A binder at this site on the Gcp-like domain-containing protein from Katanobacteria faces a mixed chemical problem. It must cover a helical surface rich in valine, isoleucine and aromatic side chains while accommodating the aspartates, lysines and arginines around it. The starting design is a 63-residue minibinder with three helices.

Target sequence: MSMKQHERSQYTVLIDSRQRVNKIVQLRLDGNVVDKLSGDIDIVVSLKFLLDKNGLTVSDISQFSAVSGEGSFTGIRVGHTIASVLNWVNGADPYNINPLKYFREPNIQIS

Starting binder sequence: MEEELRRIVYEFLERLEEAPPSEIKDLTKEFLKSMKKVAPDMPPSRLVEIVEEVAKEFEKEQQ

Predicted complex (target, then binder):
Amino acid sequence: MSMKQHERSQYTVLIDSRQRVNKIVQLRLDGNVVDKLSGDIDIVVSLKFLLDKNGLTVSDISQFSAVSGEGSFTGIRVGHTIASVLNWVNGADPYNINPLKYFREPNIQIS
Amino acid sequence: MEEELRRIVYEFLERLEEAPPSEIKDLTKEFLKSMKKVAPDMPPSRLVEIVEEVAKEFEKEQQ
């Protein structure tokens, strides 16, 4: 049990696209943010830059996650889609990328 | 090929826009099966570039 955990440093990525002009891409190692980009950014372009800067490729990331909640409805769906595709290509679970704390009924784009 | 992949991504985003939360998982499953069938050998970095390119186009058309 324990021998697997400390020998497996895991890189993960969190995509937060809830705010159209303040999107965030975080690179995490064992849950700790080790690098990030934010702003009015392109998610995939920023991800590629962040991974290259850290000497990583997409295959080095064990899980991609996307933040859900209130904010840009289209932006949140795009972040979800990107995370799903990336997990799928890495052999991770592409269907449930949003930990339970963020999933909600459809956020109707009222604002 | 990339053209077919772009179409699959665009259609997925259209369906997501109208889908209730209960359908999202099944729609995602269908989408990824279609991507796997069309682009089994495409590099992951190129796949996500295409997804973002289509998503940006989709956002412009939804304004």
């Amino acid at each position: 049990m324990s021998m697997k955990q400390h020998e497996r440093s895991q890189y993960t990525v969190l995509i937060d696209s809830r705010q159209r002009v303040n999107k965030i891409v975080q690179l995490r190692l064992d849950g700790n943010v080790v690098d990030k980009l934010s702003g009015d950014i392109d998610i995939v372009v920023s991800l590629k830059f962040l991974l290259d800067k850290n000497g990583l490729t997409v295959s080095d990331i064990s899980q991609f996650s996307a933040v859900s909640g209130e904010g840009s409805f289209t932006g949140i769906r795009v972040g979800h889609t990107i995370a799903s595709v990336l997990n799928w290509v890495n052999g991770a679970d592409p269907y449930n990328i949003n930990p339970l704390k963020y999933f909600r009924e459809p956020n109707i784009q009222i604002s | 090929m990339e053209e077919e992949l772009r179409r699959i991504v665009y259609e997925f985003l259209e369906r997501l826009e109208e889908a209730p939360p209960s359908e999202i998982k099944d729609l995602t499953k269908e989408f990824l099966k279609s991507m796997k069938k069309v682009a089994p050998d495409m590099p992951p970095s190129r796949l996500v570039e295409i997804v973002e390119e289509v998503a940006k186009e989709f956002e412009k058309e939804q304004q």

All structures and binding effects described here are model predictions, and experiments might show something different. Each mutant is made from, and compared with, the best design so far, called the incumbent. Mutations always refer to the binder.

The mutant K29Q, F31Y, A55D is predicted to be damaging and is discarded. In the starting design these positions rest against the target's Y95, T81 and V85, and V78, respectively, but the mutant cannot be placed reliably. An aspartate facing a valine is a plausible liability, although the three effects cannot be separated.

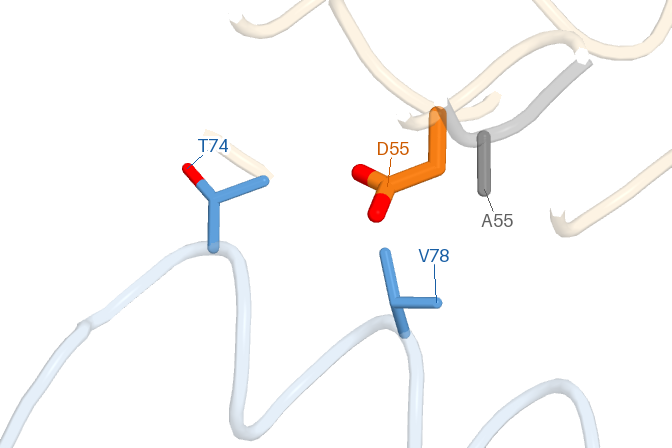
A55D near the target's T74 and V78, with the old side chain gray, the new one orange and target residues blue. Each close-up shows one of several predicted models, with close polar atoms joined by dashes; the discussion ignores those that don't recur across predictions.

P21S with E59V gives a predicted loss, so the starting design stays. The binder's P21 lies against the target's P106, and its E59 against the target's T74. With no dependable model of the mutant complex, the cause remains open.

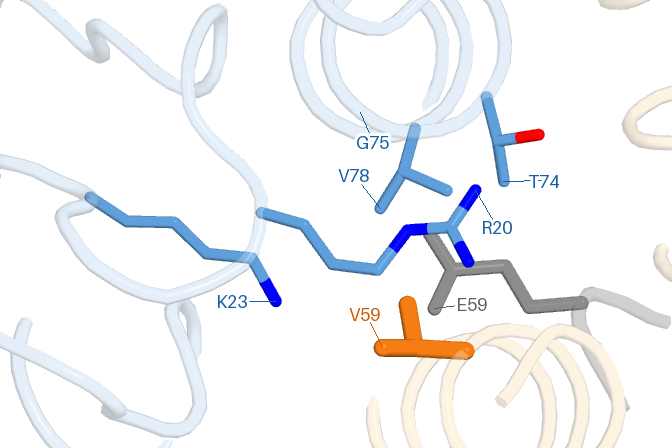
E59V with the target's R20, K23, T74 and V78.

L13F is predicted to be advantageous and becomes the incumbent. Leucine only grazes the target's V78 and T81, whereas phenylalanine packs against V78. The larger ring probably fills space on this nonpolar surface, outweighing the lost contact between the binder's F31 and the target's V85.

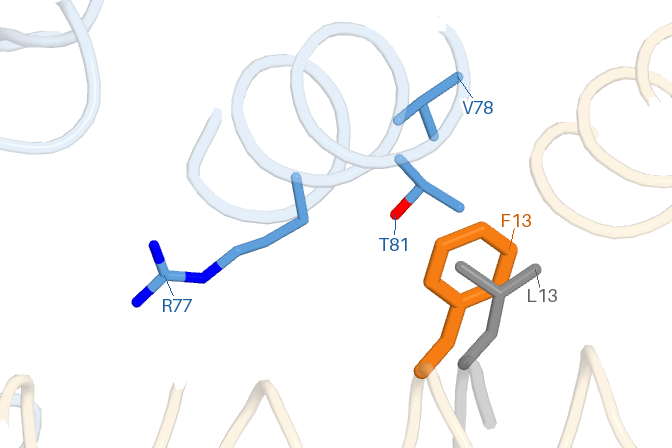
L13F beside the target's R77, V78 and T81.

E52S brings a predicted gain and is carried forward. Glutamate hydrogen-bonds to the backbone of the target's I43 and V44, but also holds a negative charge close to the target's D42. Serine keeps only packing against V44, which suggests that relief of repulsion is worth more than those bonds. Elsewhere the binder's V48 and V51 lose some packing, while its F13 reaches the target's T81 and its L16 and E17 gain hydrogen bonds to the target's R77 and T74.

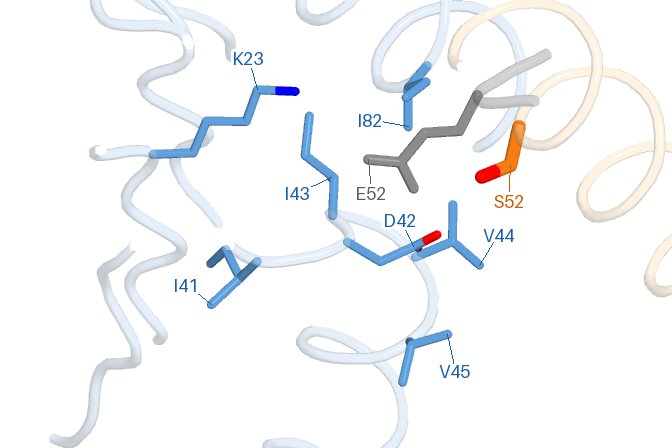
E52S with the target's D42, I43 and V44.

For K36M the prediction is a large loss, and lysine is kept. Both side chains lie against the target's W88, so the contacts do not explain the result. A positive charge near the indole ring may matter, but this is conjecture.

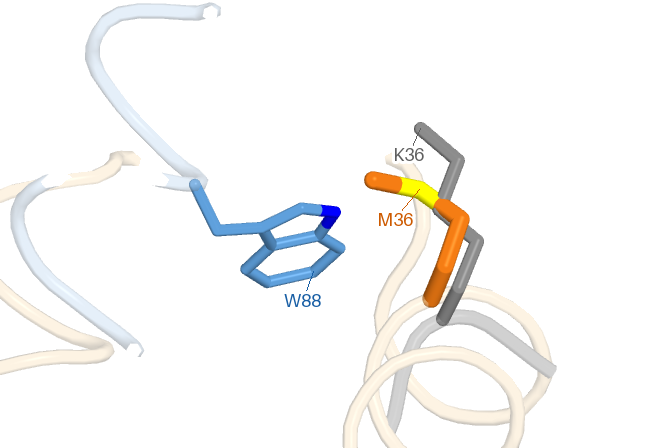
K36M beside the target's W88.

P44W is predicted to be damaging and is set aside. Proline touches the target's V89, and tryptophan adds the target's V58 and L86. However, the binder's E17 loses its hydrogen bond, and its L47 and V51 leave the target's W88 and V85. The bulky ring may enlarge one contact by unsettling others.

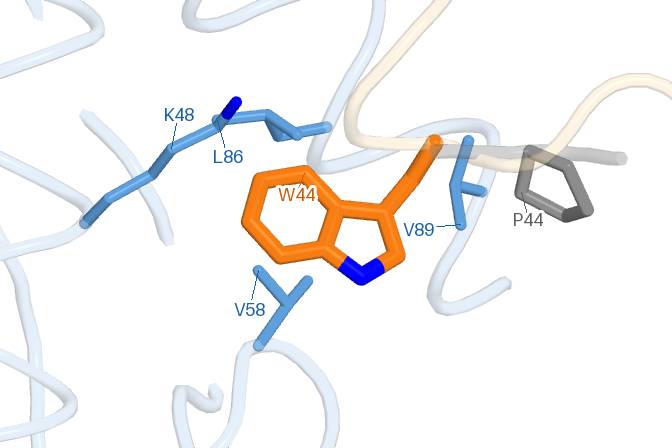
P44W among the target's V58, L86 and V89.

Q62L is predicted to be tolerated, with no clear change, and is not adopted. Leucine packs against the target's T74, which glutamine only brushes, but this contact near the binder's end appears to add little.

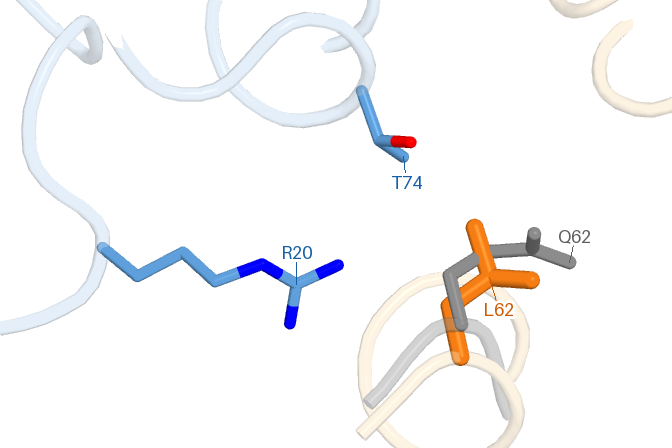
Q62L with the target's R20 and T74.

A large predicted loss rules out the combination K25I, K29M, V51E. In the incumbent both lysines rest on the target's Y95 and the valine on the target's V85, whereas the mutant has no credible binding arrangement. Burying glutamate against a nonpolar surface is a likely cost, though the lysine replacements may contribute.

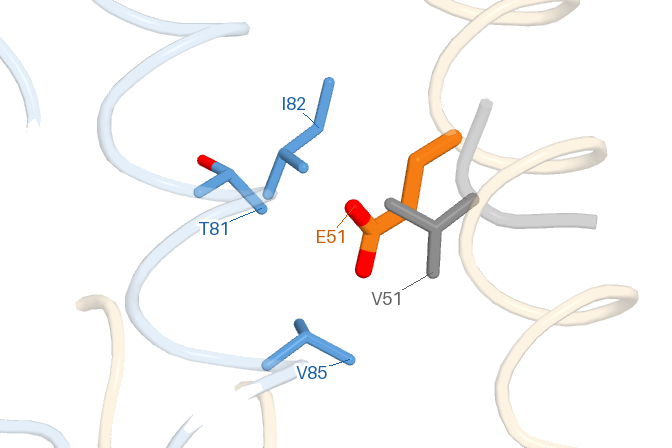
V51E with the target's T81, I82 and V85.

Together, E59Q and Q63E are predicted to be severely damaging, and neither is retained. The binder's E59 forms a salt bridge with the target's K23 and touches its T74 and V78, of which glutamine keeps only V78. The new E63 gains a salt bridge to the target's R20. One ion pair apparently cannot replace the other, perhaps because a mobile chain end makes a poor anchor.

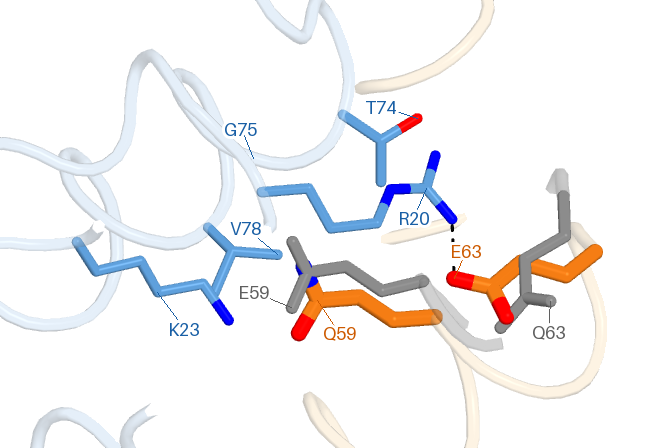
E59Q and Q63E with the target's R20, K23, T74 and V78.

L47M is tolerated, with predicted binding about the same, and the incumbent stands. Leucine and methionine both pack against the target's W88, as might be expected of nonpolar side chains of similar size.

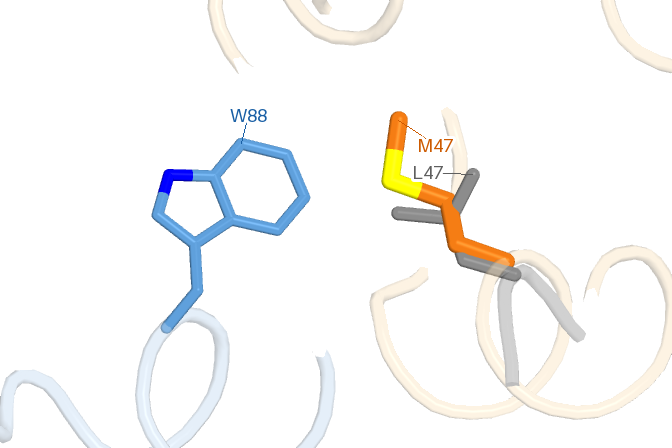
L47M beside the target's W88.

The mutant K29R, P44K, K56R is predicted to be advantageous and replaces the incumbent. The binder's R29 keeps the contact with the target's Y95, and its R56 keeps the salt bridge to the target's D42. Lysine at position 44 still touches the target's V89 and adds a hydrogen bond to its backbone, while the binder's S52 gains one to D42. These added bonds may explain the gain, but no single mutation can be credited.

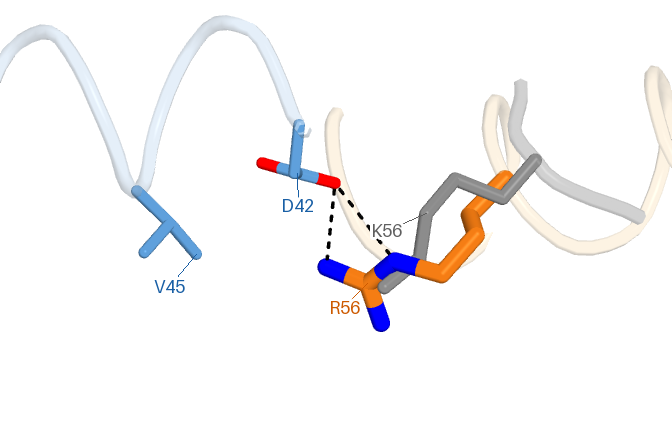
K56R with the target's D42 and V45.

With Q63Y comes a predicted loss, and glutamine remains. Packing against the target's R20 gives way to a backbone hydrogen bond with that residue. The ring finds no steady packing partner, which may make this a poor exchange.

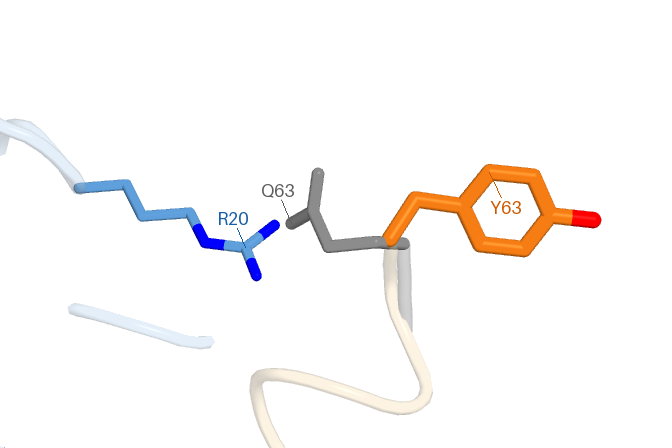
Q63Y beside the target's R20.

Pairing I24V with V48A yields a predicted gain, and both are kept. The smaller side chains loosen their own contacts, position 24 with the target's R77 and position 48 with the target's V44, L86 and V89. Meanwhile the binder's K44 moves its hydrogen bond from the backbone of the target's V89 to that of W88, and the binder's E49 packs against the target's K48. Removing bulk may let neighboring residues settle more favorably.

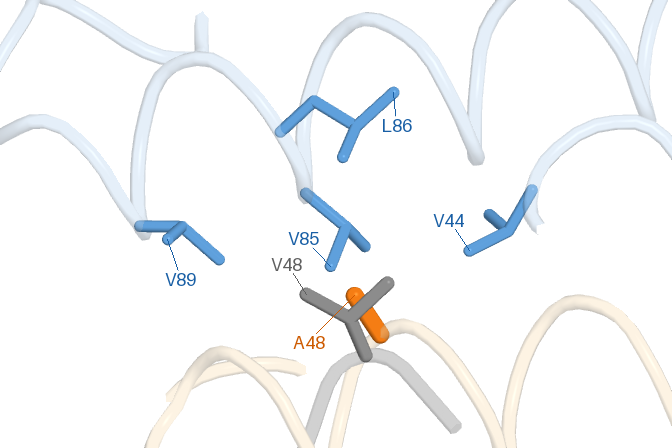
V48A among the target's V44, V85, L86 and V89.

A48V, E53Y and R56W are jointly predicted to be very damaging and are dropped. Valine recovers its earlier packing, and tyrosine makes no lasting contact. Tryptophan still lies against the target's I41 and D42 but forfeits the salt bridge and backbone hydrogen bond that arginine now makes with the target's D40. The binder's K44 and S52 also lose hydrogen bonds to the target backbone. Weakened polar anchoring is a reasonable explanation, though the mutations share the blame.

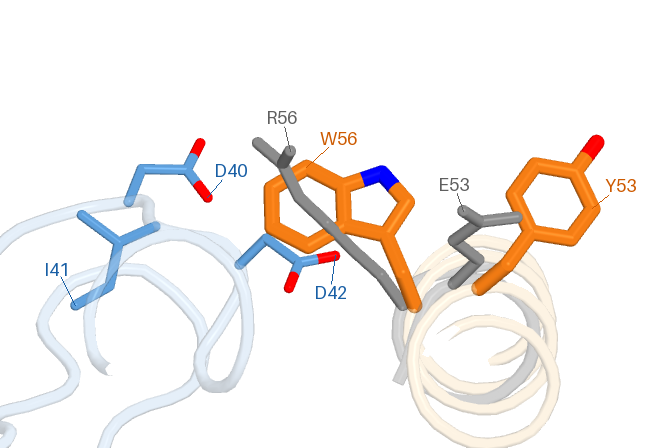
R56W and E53Y with the target's D40, I41 and D42.

The combination P20S, A55N, R56H produces a large predicted loss and goes no further. In the incumbent these positions brush the target's R77, pack against its V78 and bond to its D40, respectively. The mutant's placement is too uncertain to read, but asparagine is a poor match for valine, and histidine lacks arginine's reach and dependable charge.

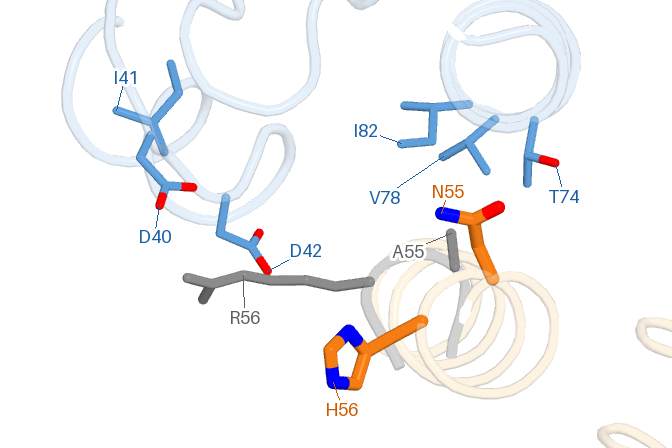
R56H and A55N with the target's D40, D42 and V78.

K33L with S45I is predicted to be advantageous, giving a new incumbent. Position 33 has no stable target contact before or after. Serine 45 skims the target's K48 and V89, and isoleucine skims its V58, L86 and V89, while the binder's K25 gains a backbone hydrogen bond with the target's Y95. Isoleucine may suit these nonpolar surroundings, but such light contacts explain little.

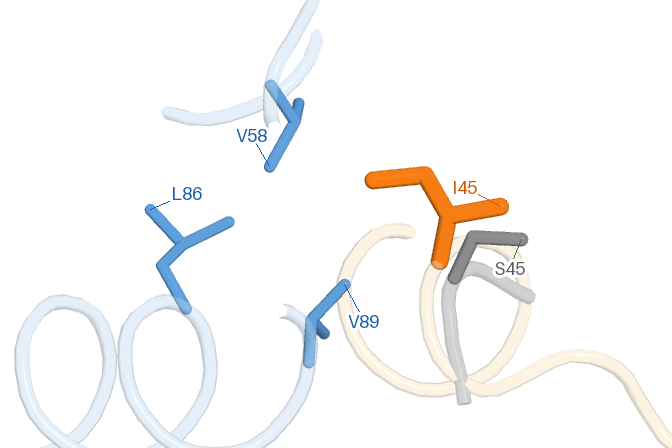
S45I near the target's V58, L86 and V89.

E49L with F58S incurs a large predicted loss, leaving the incumbent in place. Leucine trades a salt bridge with the target's K48 for packing against its V44, and serine abandons the phenylalanine's contact with the target's T74. The binder's E17 also loses its hold on the target's F73 and T74. New hydrogen bonds from the binder's K44 apparently do not compensate, and either mutation could dominate.

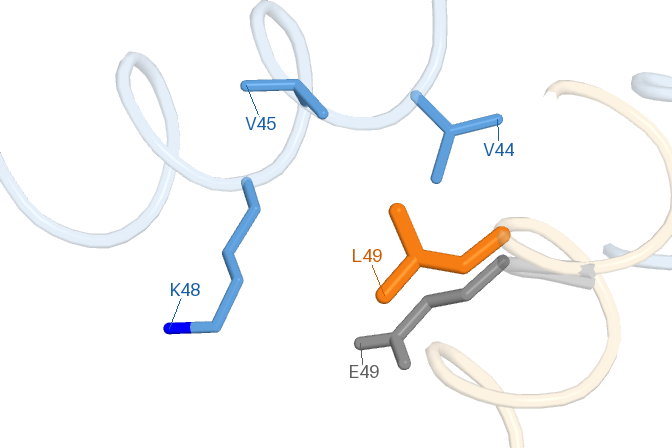
E49L with the target's V44, V45 and K48.

F13V is predicted to be strongly damaging, so phenylalanine stays. The ring covers the target's V78 and T81, whereas valine scarcely reaches its T74 and V78. The binder's E17, M35 and L47 also lose packing against target aromatics, despite some new contacts along the second helix. Taken with L13F, this suggests that the position needs a large nonpolar side chain.

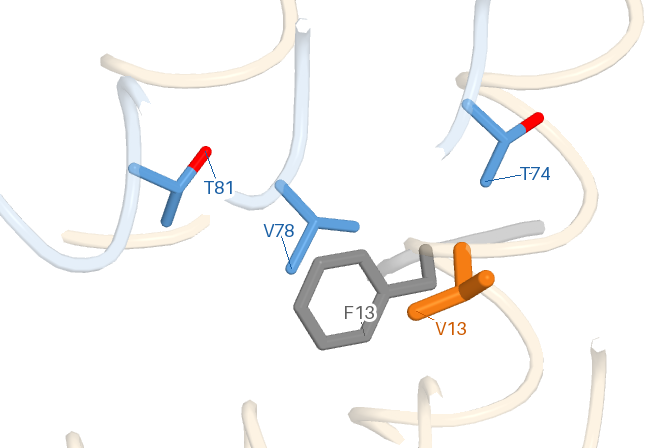
F13V with the target's T74, V78 and T81.

The best design overall carries L13F, I24V, K29R, K33L, P44K, S45I, V48A, E52S and K56R. It shows a large predicted gain over the start, and its interface is modelled with confidence.

Final binder sequence: MEEELRRIVYEFFERLEEAPPSEVKDLTREFLLSMKKVAPDMPKIRLAEIVSEVAREFEKEQQ

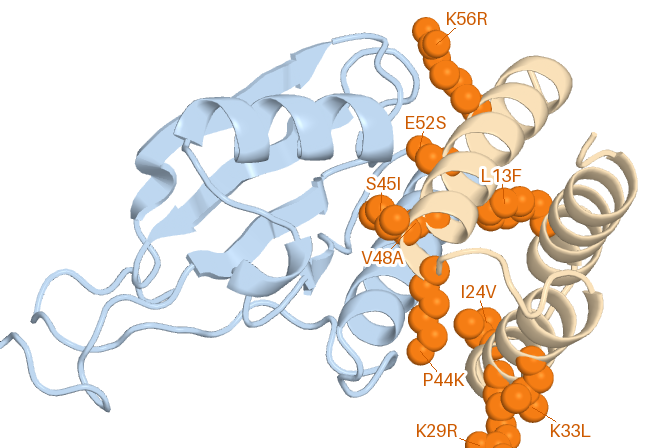
The final complex, with the target pale blue, the binder pale orange and side chains that differ from the start as orange spheres.

The predictions favor a binder that covers the target's V78 and T81 with phenylalanine at position 13 and places a small, uncharged residue such as serine at position 52, beside the target's D42. The target's W88 is best met by lysine rather than methionine at binder position 36, with either leucine or methionine at 47. Binder L32 completes this packing, and positions 25, 28 and 29 meet the target's Y95.

Around this core, the favored designs pair binder R56 with the target's D40, binder E59 with the target's K23 and binder E49 with the target's K48. They also keep lysine at binder position 44, alanine at 48 and 55, and phenylalanine at 58, although this evidence comes from combined mutations. The predictions argue against an acid beside the target's D42, a small side chain at binder position 13 and tryptophan at 44, and more tentatively against polar replacements facing the target's V78 and V85. Extra packing is not favored where it costs established salt bridges or hydrogen bonds.